# A nanobody against a YciI-like protein

The target is a YciI-like protein from Pseudomonadota: MKNIFVVILRYIVPIETIDEYRSAHLNFLDHLYTKGVFITSGTQNPRSGGIMLAKAENRSALKTILAEDPFNVHNLAEYQIIEFTPTRYSEKFKAILDETQ

The starting nanobody, numbered sequentially along its chain: EVQLVESGGGLVQPGGSLRLSCAASGVTFSDSQMGWFRQAPGKGREFVATHTIIGGGGRTNYADSVKGRFTISRDNAGNSVYLQMNSLRAEDTAVYYCLFRDLSGDFWPGRYRYWGQGTQVTVSS

Structure prediction before any mutation:
Amino acid sequence: MKNIFVVILRYIVPIETIDEYRSAHLNFLDHLYTKGVFITSGTQNPRSGGIMLAKAENRSALKTILAEDPFNVHNLAEYQIIEFTPTRYSEKFKAILDETQ
Amino acid sequence: EVQLVESGGGLVQPGGSLRLSCAASGVTFSDSQMGWFRQAPGKGREFVATHTIIGGGGRTNYADSVKGRFTISRDNAGNSVYLQMNSLRAEDTAVYYCLFRDLSGDFWPGRYRYWGQGTQVTVSS
Repeated sequence: MKNIFVVILRYIVPIETIDEYRSAHLNFLDHLYTKGVFITSGTQNPRSGGIMLAKAENRSALKTILAEDPFNVHNLAEYQIIEFTPTRYSEKFKAILDETQ
Repeated sequence: EVQLVESGGGLVQPGGSLRLSCAASGVTFSDSQMGWFRQAPGKGREFVATHTIIGGGGRTNYADSVKGRFTISRDNAGNSVYLQMNSLRAEDTAVYYCLFRDLSGDFWPGRYRYWGQGTQVTVSS
């Protein structure tokens, strides 16, 4: 069973600037959802950044993918990558973990 | 201490070429991003190009406005980055800043992001 990655983004520019690149960022995420890299993502509450849950081949592969995020390319956010091994999960979540190409 | 030194700017006619260089010292080059941003008078700092090394693999990204005209490259040691600018246009006039970002860990904080002092590029008849 592959490890799961939590990616935490913290905005480092005004929210107005983030909003200028939001469509590009969402397009980046949509592409990766289609490839099965991202499981879910969302805006932090209060709105200070984002969180993504990803399934990737390894840490280096995920870092390569994240380097192309428009928020990263344009220097709009800081990133933290936390890897963990799922040891307990709901039955529905197991199907997500087991679907590997 | 991290130091970035840009060079290669100058005055050039439209359609001409320039090659910018940025030398980095005081950094580790394993997983890192180097690149170029520019700032025209009265505007904010704009992304131009990056060269990213992760796991020994290099990747490049370009702003749409420069694709096909500009080429970013990095020397074998990874401590210098270059921007070959061809078919220059008046709208390319700006101060060009070198960027370095350390990506070697799982935490990519702003304090590992470094900027050079800038080099002026002027495209004028």

No measurements enter this account, and every structure and outcome in it is predicted.

## The CDR3 loop and the target's strand

Under the variant combining Leu99Tyr and Phe107Pro, both in the binder's CDR3, interaction with the target is predicted to be disfavoured. In the reference, initially the starting design, Leu99 has no lasting contact and Phe107 rests against Gln80 on a target strand. The variant cannot be placed reliably. Proline may distort the loop along that strand, though the bulkier tyrosine could also be responsible.

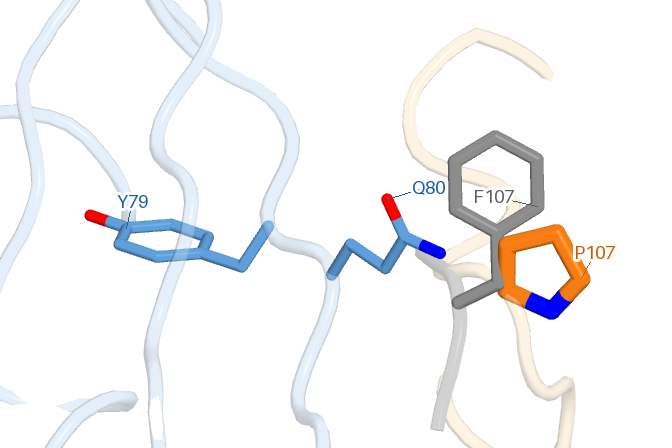
Phe107Pro beside target Tyr79 and Gln80, with the old side chain gray, the new one orange and target residues blue. Each close-up shows one of several predicted models, with close polar atoms joined by dashes; the text goes by what most predictions agree on, which may be fewer bonds.

If the binder is given Asp31Ser in CDR1 and Gly110Ser in CDR3, it will likely bind about as well as before. Its salt bridge to target Lys63 disappears, and the backbone hydrogen bond from position 110 to target Glu78 gives way to slight contact with Ile12 and Glu78. New hydrogen bonds may compensate: binder Asn61 reaches Glu68, and the backbones of binder Ser104 and Gly105 reach Lys63. The reference stays.

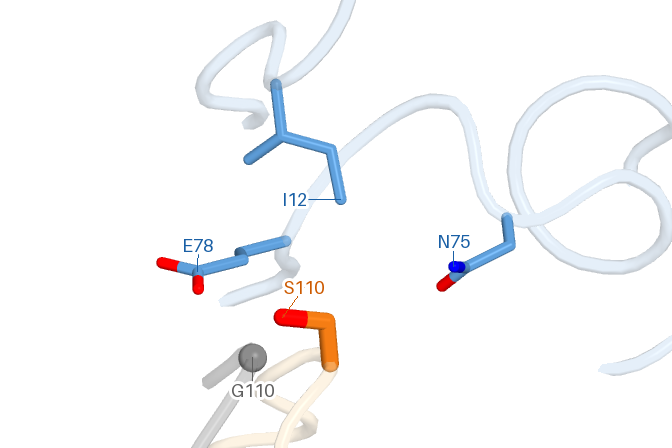
Gly110Ser with target Ile12, Asn75 and Glu78.

Ile54Val in CDR2 together with Asp106Ser in CDR3 is expected to lower affinity. In the reference, Ile54 lies against Ser60 and Lys63 of a target helix. Asp106 nestles against target Arg59 and Ile81, forming a salt bridge with the first and a backbone-to-backbone hydrogen bond with the second. No dependable complex emerges, and either the smaller nonpolar surface or the lost charge could be the cause.

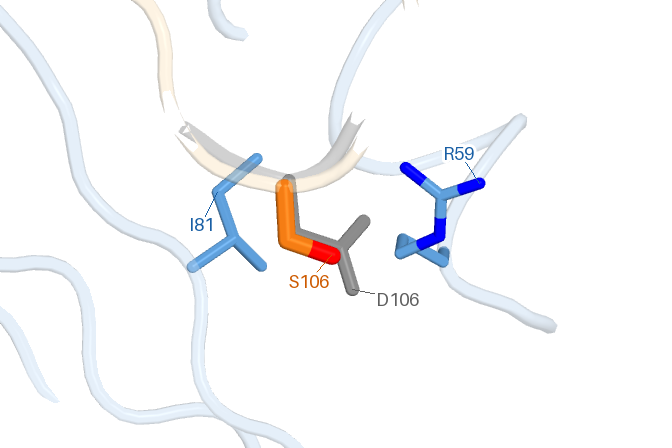
Asp106Ser with target Arg59 and Ile81.

With Phe107Gln and Gly110Pro installed, the nanobody is predicted to prove an inferior binder. Both original residues meet the target strand, at Gln80 and Glu78 respectively, and the variant's placement is uncertain. Proline has no backbone NH to donate and restricts the chain, which may not suit position 110, but its effect cannot be separated from that of the polar glutamine.

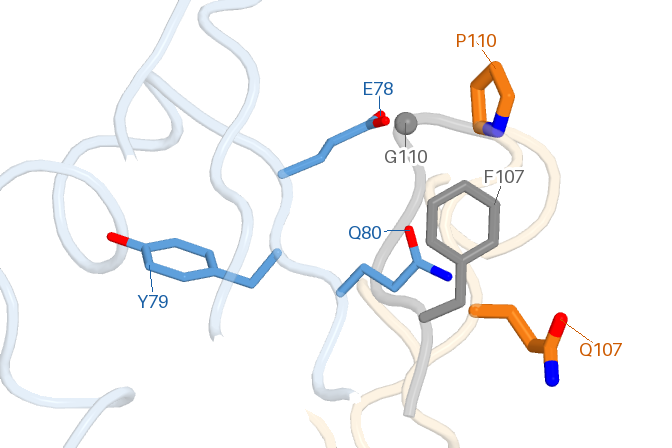
Phe107Gln and Gly110Pro with target Glu78, Tyr79 and Gln80.

## CDR2 and the target's helix

Carrying Ile54Asp alone, the binder forms a modelled interaction weaker than that of the reference. A carboxylate might seem a good partner for target Lys63, yet no convincing arrangement is found. Isoleucine probably serves by covering Ser60 and the hydrocarbon stem of the lysine, where aspartate would be costly to strip of water.

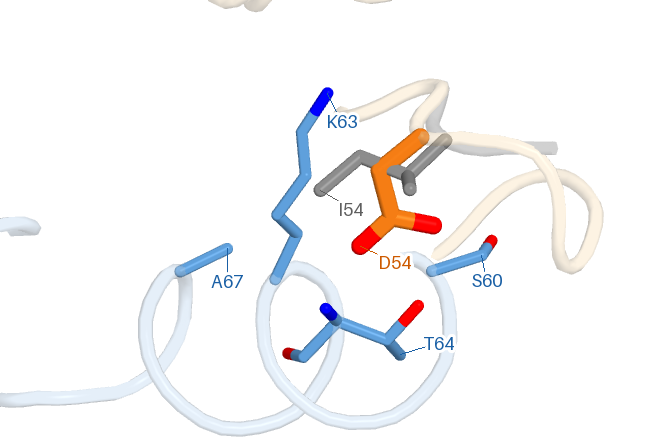
Ile54Asp, laid onto the earlier design's pose, with target Ser60, Lys63, Thr64 and Ala67.

Under Ile54Tyr with Arg113Tyr, binding is predicted to be disfavoured. The pair replaces both the isoleucine on the helix and a CDR3 arginine that lies against target Asn75 and hydrogen-bonds to it. The complex is left ill defined. A rigid ring may fit poorly at either site.

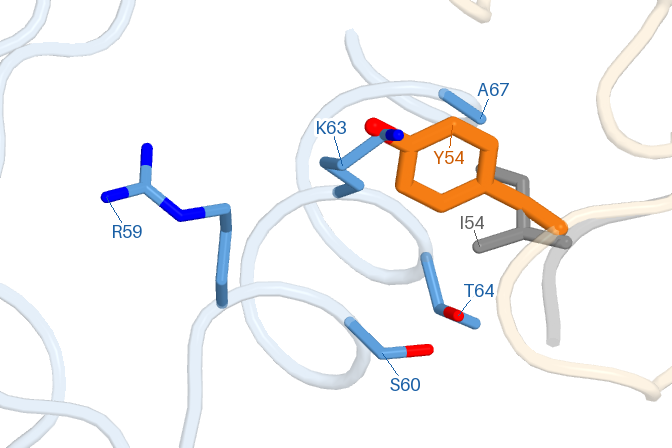
Ile54Tyr, laid onto the earlier design's pose, with target Arg59, Ser60, Lys63, Thr64 and Ala67.

Given Thr52Ile in CDR2 and Asp106Thr, the nanobody will likely bind much as the reference does. Thr106 only grazes target Arg59 and Ile81, giving up the salt bridge and backbone bond. However, Ile52 settles against target Ala67, which threonine scarcely reached, while binder Ile54 adds contact with Thr64 and binder Trp108 with Asn72. The added packing plausibly offsets the polar losses. Neither substitution is kept.

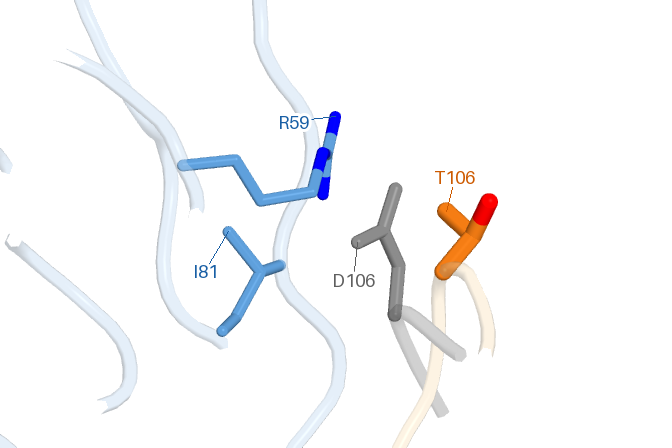
Asp106Thr with target Arg59 and Ile81.

## CDR3 between Asn72 and Gln80

Arg101Lys with Phe107Leu, both in CDR3, is expected to raise affinity. Lysine preserves arginine's hydrogen bonds to the side chain and backbone of target Asn72, and leucine takes over the contact with Gln80. Elsewhere, binder Asn61 gains a hydrogen bond to Glu68, while binder Arg59 leaves target Thr64. Such similar contacts do not clearly explain the gain or assign it to one substitution. The pair enters the reference.

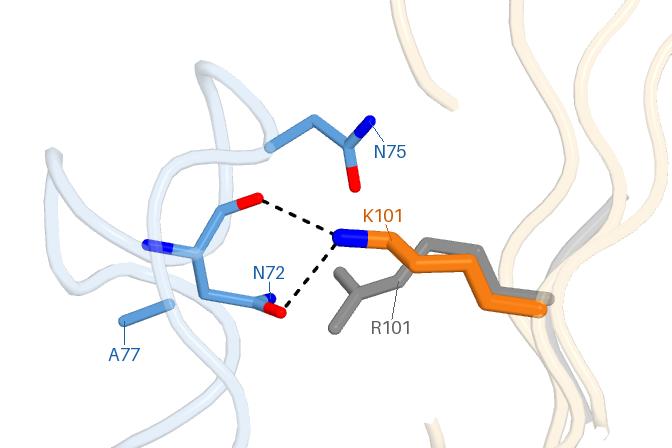
Arg101Lys with target Asn72, Asn75 and Ala77.

With Lys101Arg and Gly110Ala installed, the model predicts an inferior binder. No reliable complex forms to preserve the bonds to target Asn72 and Glu78. Because arginine made the Asn72 bonds in the starting design, suspicion falls partly on alanine, although the return to arginine may itself undo some of the previous gain.

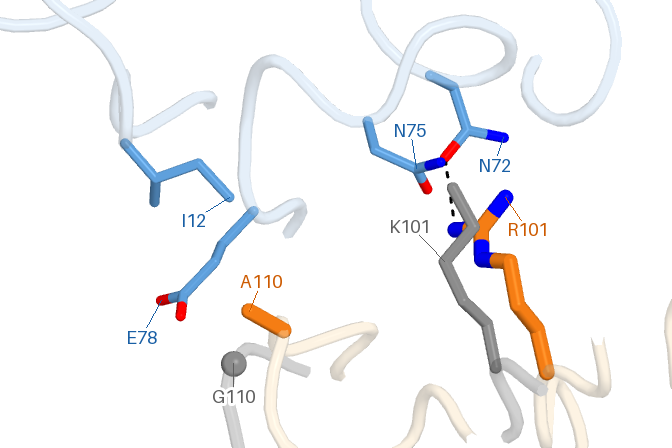
Lys101Arg and Gly110Ala with target Ile12, Asn72, Asn75 and Glu78.

Carrying Gly57Arg in CDR2 and Gly110Ser, the binder is predicted to interact more strongly than the reference. Position 57 has no persistent target contact before or after. Ser110 retains the backbone hydrogen bond to target Glu78 and adds one from its hydroxyl, a natural donor to a carboxylate. That bond is a plausible source of the gain, but serine did not form it when paired with Asp31Ser, and Arg57 may act indirectly. Both are carried forward.

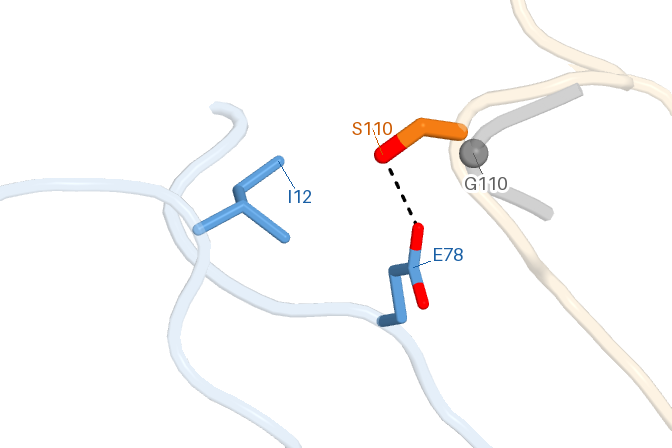
Gly110Ser with target Ile12 and Glu78.

Under Lys101Ile with Leu103Ile, the computed interaction is disfavoured. CDR3 position 103 keeps its backbone hydrogen bond to target Lys63, but Ile101 cannot bond to Asn72 and merely brushes Asn75. Binder Trp108 also loses Ala67. Binder Arg113 gains contact with Ile12 and Glu78, apparently too little to replace the lysine's polar attachment.

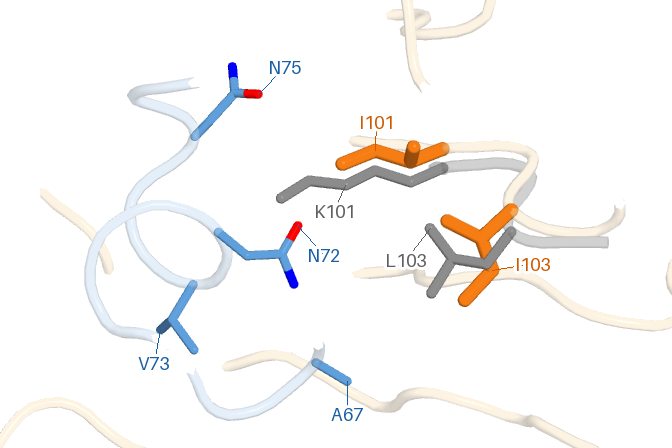
Lys101Ile and Leu103Ile with target Ala67, Asn72, Val73 and Asn75.

## The span from helix to strand

If the binder is given Lys101Phe and Trp108Val, it will likely bind far worse. In the reference, Trp108 of CDR3 lies among target Lys63, Leu66, Ala67, Asn72, Tyr79 and Ile81, and its backbone pairs with that of Tyr79. Valine is presumably too small to span helix and strand, and phenylalanine cannot supply lysine's hydrogen bonds. The variant finds no settled position.

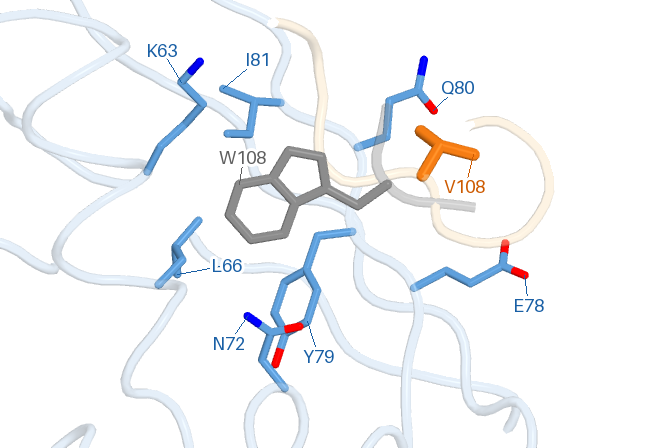
Trp108Val with target Lys63, Leu66, Asn72 and Glu78 to Ile81.

Asp106Ile on its own is expected to lower affinity. The backbone bond to target Ile81 survives, but the salt bridge to target Arg59 and the packing against both residues go. Binder Trp108 loses Ala67, while binder Arg59 gains contact with Glu68. Aspartate therefore appears useful beside the target's positive charge, though the earlier Thr52Ile and Asp106Thr pair suggests that its loss can be offset.

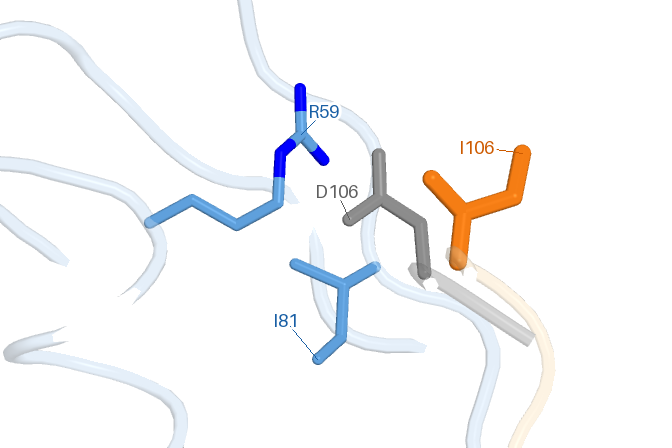
Asp106Ile with target Arg59 and Ile81.

With Ile54Leu and Trp108Asp installed, the nanobody is predicted to be a far inferior binder, and it has no credible placement. Leucine is a modest change from the isoleucine against target Ser60 and Lys63. Aspartate, by contrast, puts a small charged group where the indole met Leu66, Tyr79 and Ile81. It is the likelier cause, although neither substitution is tested alone.

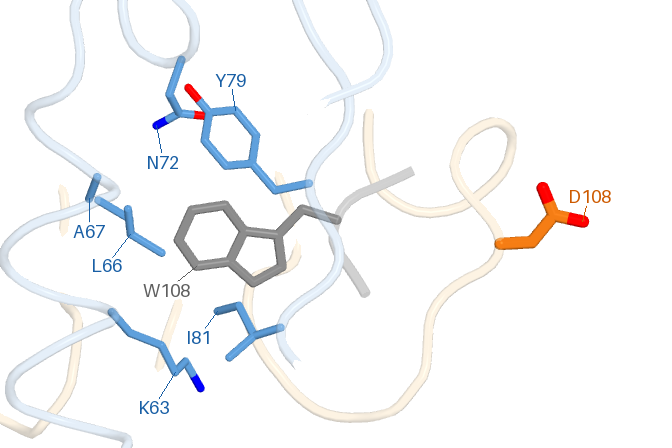
Trp108Asp, laid onto the earlier design's pose, with target Lys63, Leu66, Ala67, Asn72, Tyr79 and Ile81.

Carrying Trp108Ser and Ser110Glu, the binder forms a far weaker modelled interaction than the reference, again without a well-defined complex. Serine offers little of tryptophan's surface, and glutamate replaces a hydrogen-bond donor with a charge that could repel target Glu78. Each variant lacking Trp108 shows a large decline, which points to that residue even though each has a second substitution.

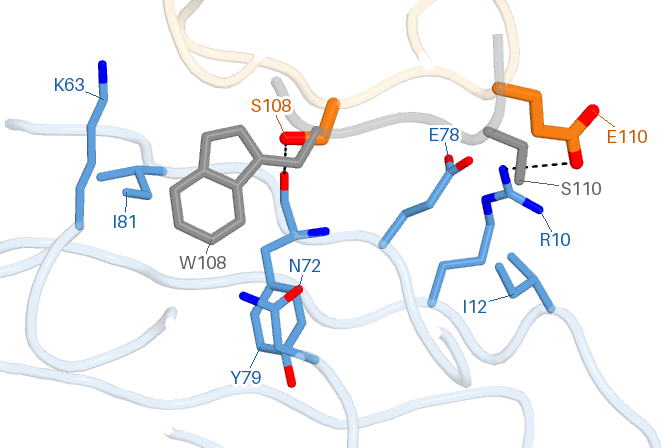
Trp108Ser and Ser110Glu with target Arg10, Ile12, Lys63, Asn72, Glu78, Tyr79 and Ile81.

## Around Asn72, Glu78 and Lys63

Under Lys101Gln alone, interaction is predicted to be strongly disfavoured. Glutamine can donate hydrogen bonds, yet the variant yields no trustworthy complex in which to replace lysine's bonds to target Asn72. Since both lysine and arginine make them, the site seems to call for reach and positive charge as well as polarity.

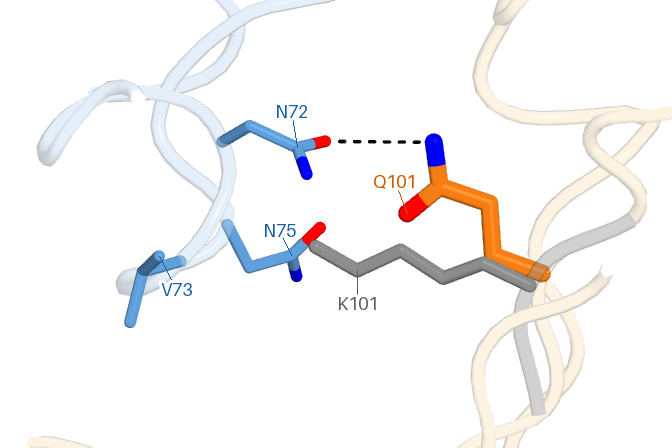
Lys101Gln with target Asn72, Val73 and Asn75.

Given Pro109Thr in CDR3, the nanobody will likely bind far better. Proline only skims target Glu78, whereas threonine packs against it. That modest difference does not fully explain so large an effect. Removing the proline ring may also let the backbone adapt to the strand between the binder's bonded residues Trp108 and Ser110. Thr109 joins the reference.

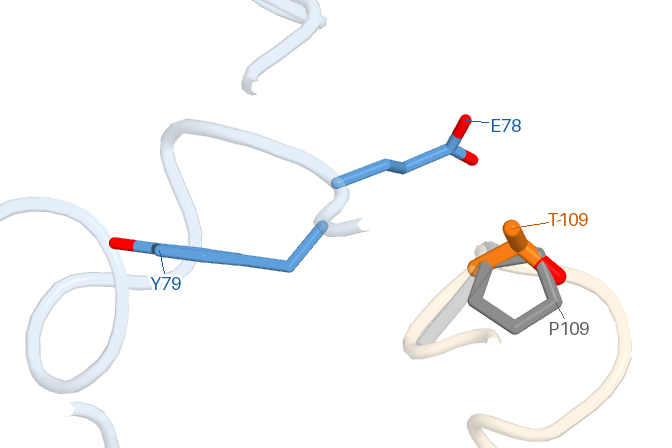
Pro109Thr with target Glu78 and Tyr79.

Ser104Gly in CDR3 is expected to leave affinity essentially intact. Both residues hydrogen-bond to target Lys63 through the backbone, so the hydroxyl appears dispensable. The reference keeps serine.

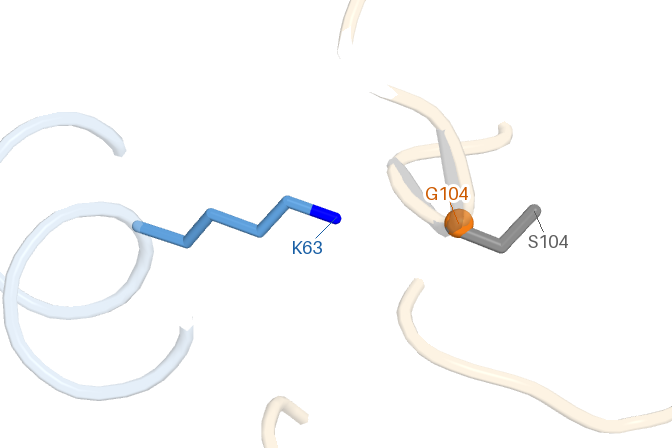
Ser104Gly with target Lys63.

With Ile54Thr and Lys101Met installed, the predicted result is a far inferior binder. Thr54 trades contact with target Lys63 for packing and a hydrogen bond at Thr64, while Met101 hardly reaches Asn72 and makes no hydrogen bond to it. Binder Arg113 gains packing on target Asn75 as binder Leu99 loses it. Methionine has length but no charged donor, so the decline fits the other results at 101, though threonine may contribute.

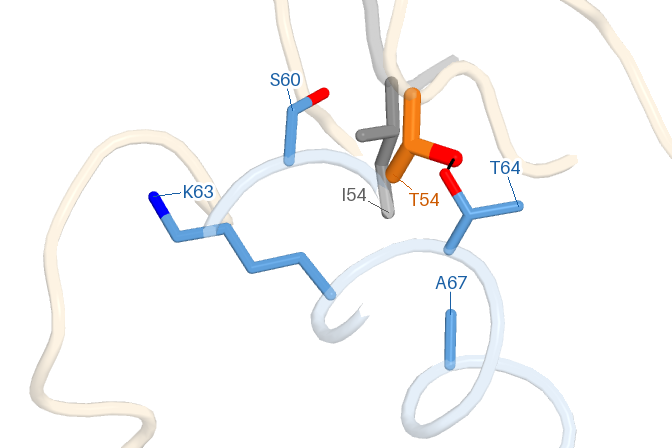
Ile54Thr with target Ser60, Lys63, Thr64 and Ala67.

## The interface as a whole

The best design carries Gly57Arg, Arg101Lys, Phe107Leu, Pro109Thr and Gly110Ser. It is predicted to bind far better than the starting nanobody, and its interface is modelled with confidence.

Its sequence is: EVQLVESGGGLVQPGGSLRLSCAASGVTFSDSQMGWFRQAPGKGREFVATHTIIGGRGRTNYADSVKGRFTISRDNAGNSVYLQMNSLRAEDTAVYYCLFKDLSGDLWTSRYRYWGQGTQVTVSS

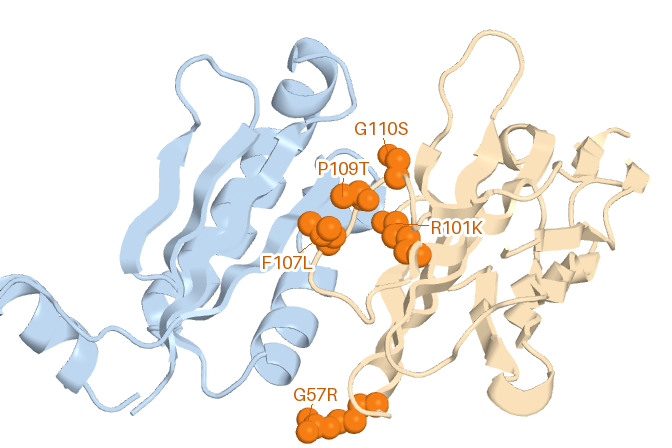
The final complex, with the target pale blue, the binder pale orange and side chains that differ from the start shown as orange spheres.

The predictions favour a CDR3 that runs along the target strand from Glu78 to Ile81, with backbone hydrogen bonds from binder positions 106, 108 and 110. They favour tryptophan at 108 to span helix and strand, and a long, positively charged donor at 101, lysine in the best design, to hold target Asn72. Along the strand, the preferred side chains are aspartate at 106 facing target Arg59, leucine at 107 against Gln80, and threonine at 109 and serine at 110 beside Glu78. Of the retained substitutions, only Thr109 has its benefit shown in isolation.

On the helix, target Lys63 is met by the binder's backbone at 103 to 105, by Asp31 and by nonpolar Ile54. Binder Phe37 and Phe47 in the framework cover target His74, and Arg113 hydrogen-bonds to Asn75. There appears to be some latitude at binder positions 31 and 104.

The predictions argue against uncharged residues at 101, small replacements for Trp108, aspartate at 54, isoleucine at 106 and proline at 109. On the weaker evidence of paired substitutions, they also discourage proline at 107 or 110, and alanine or glutamate at 110.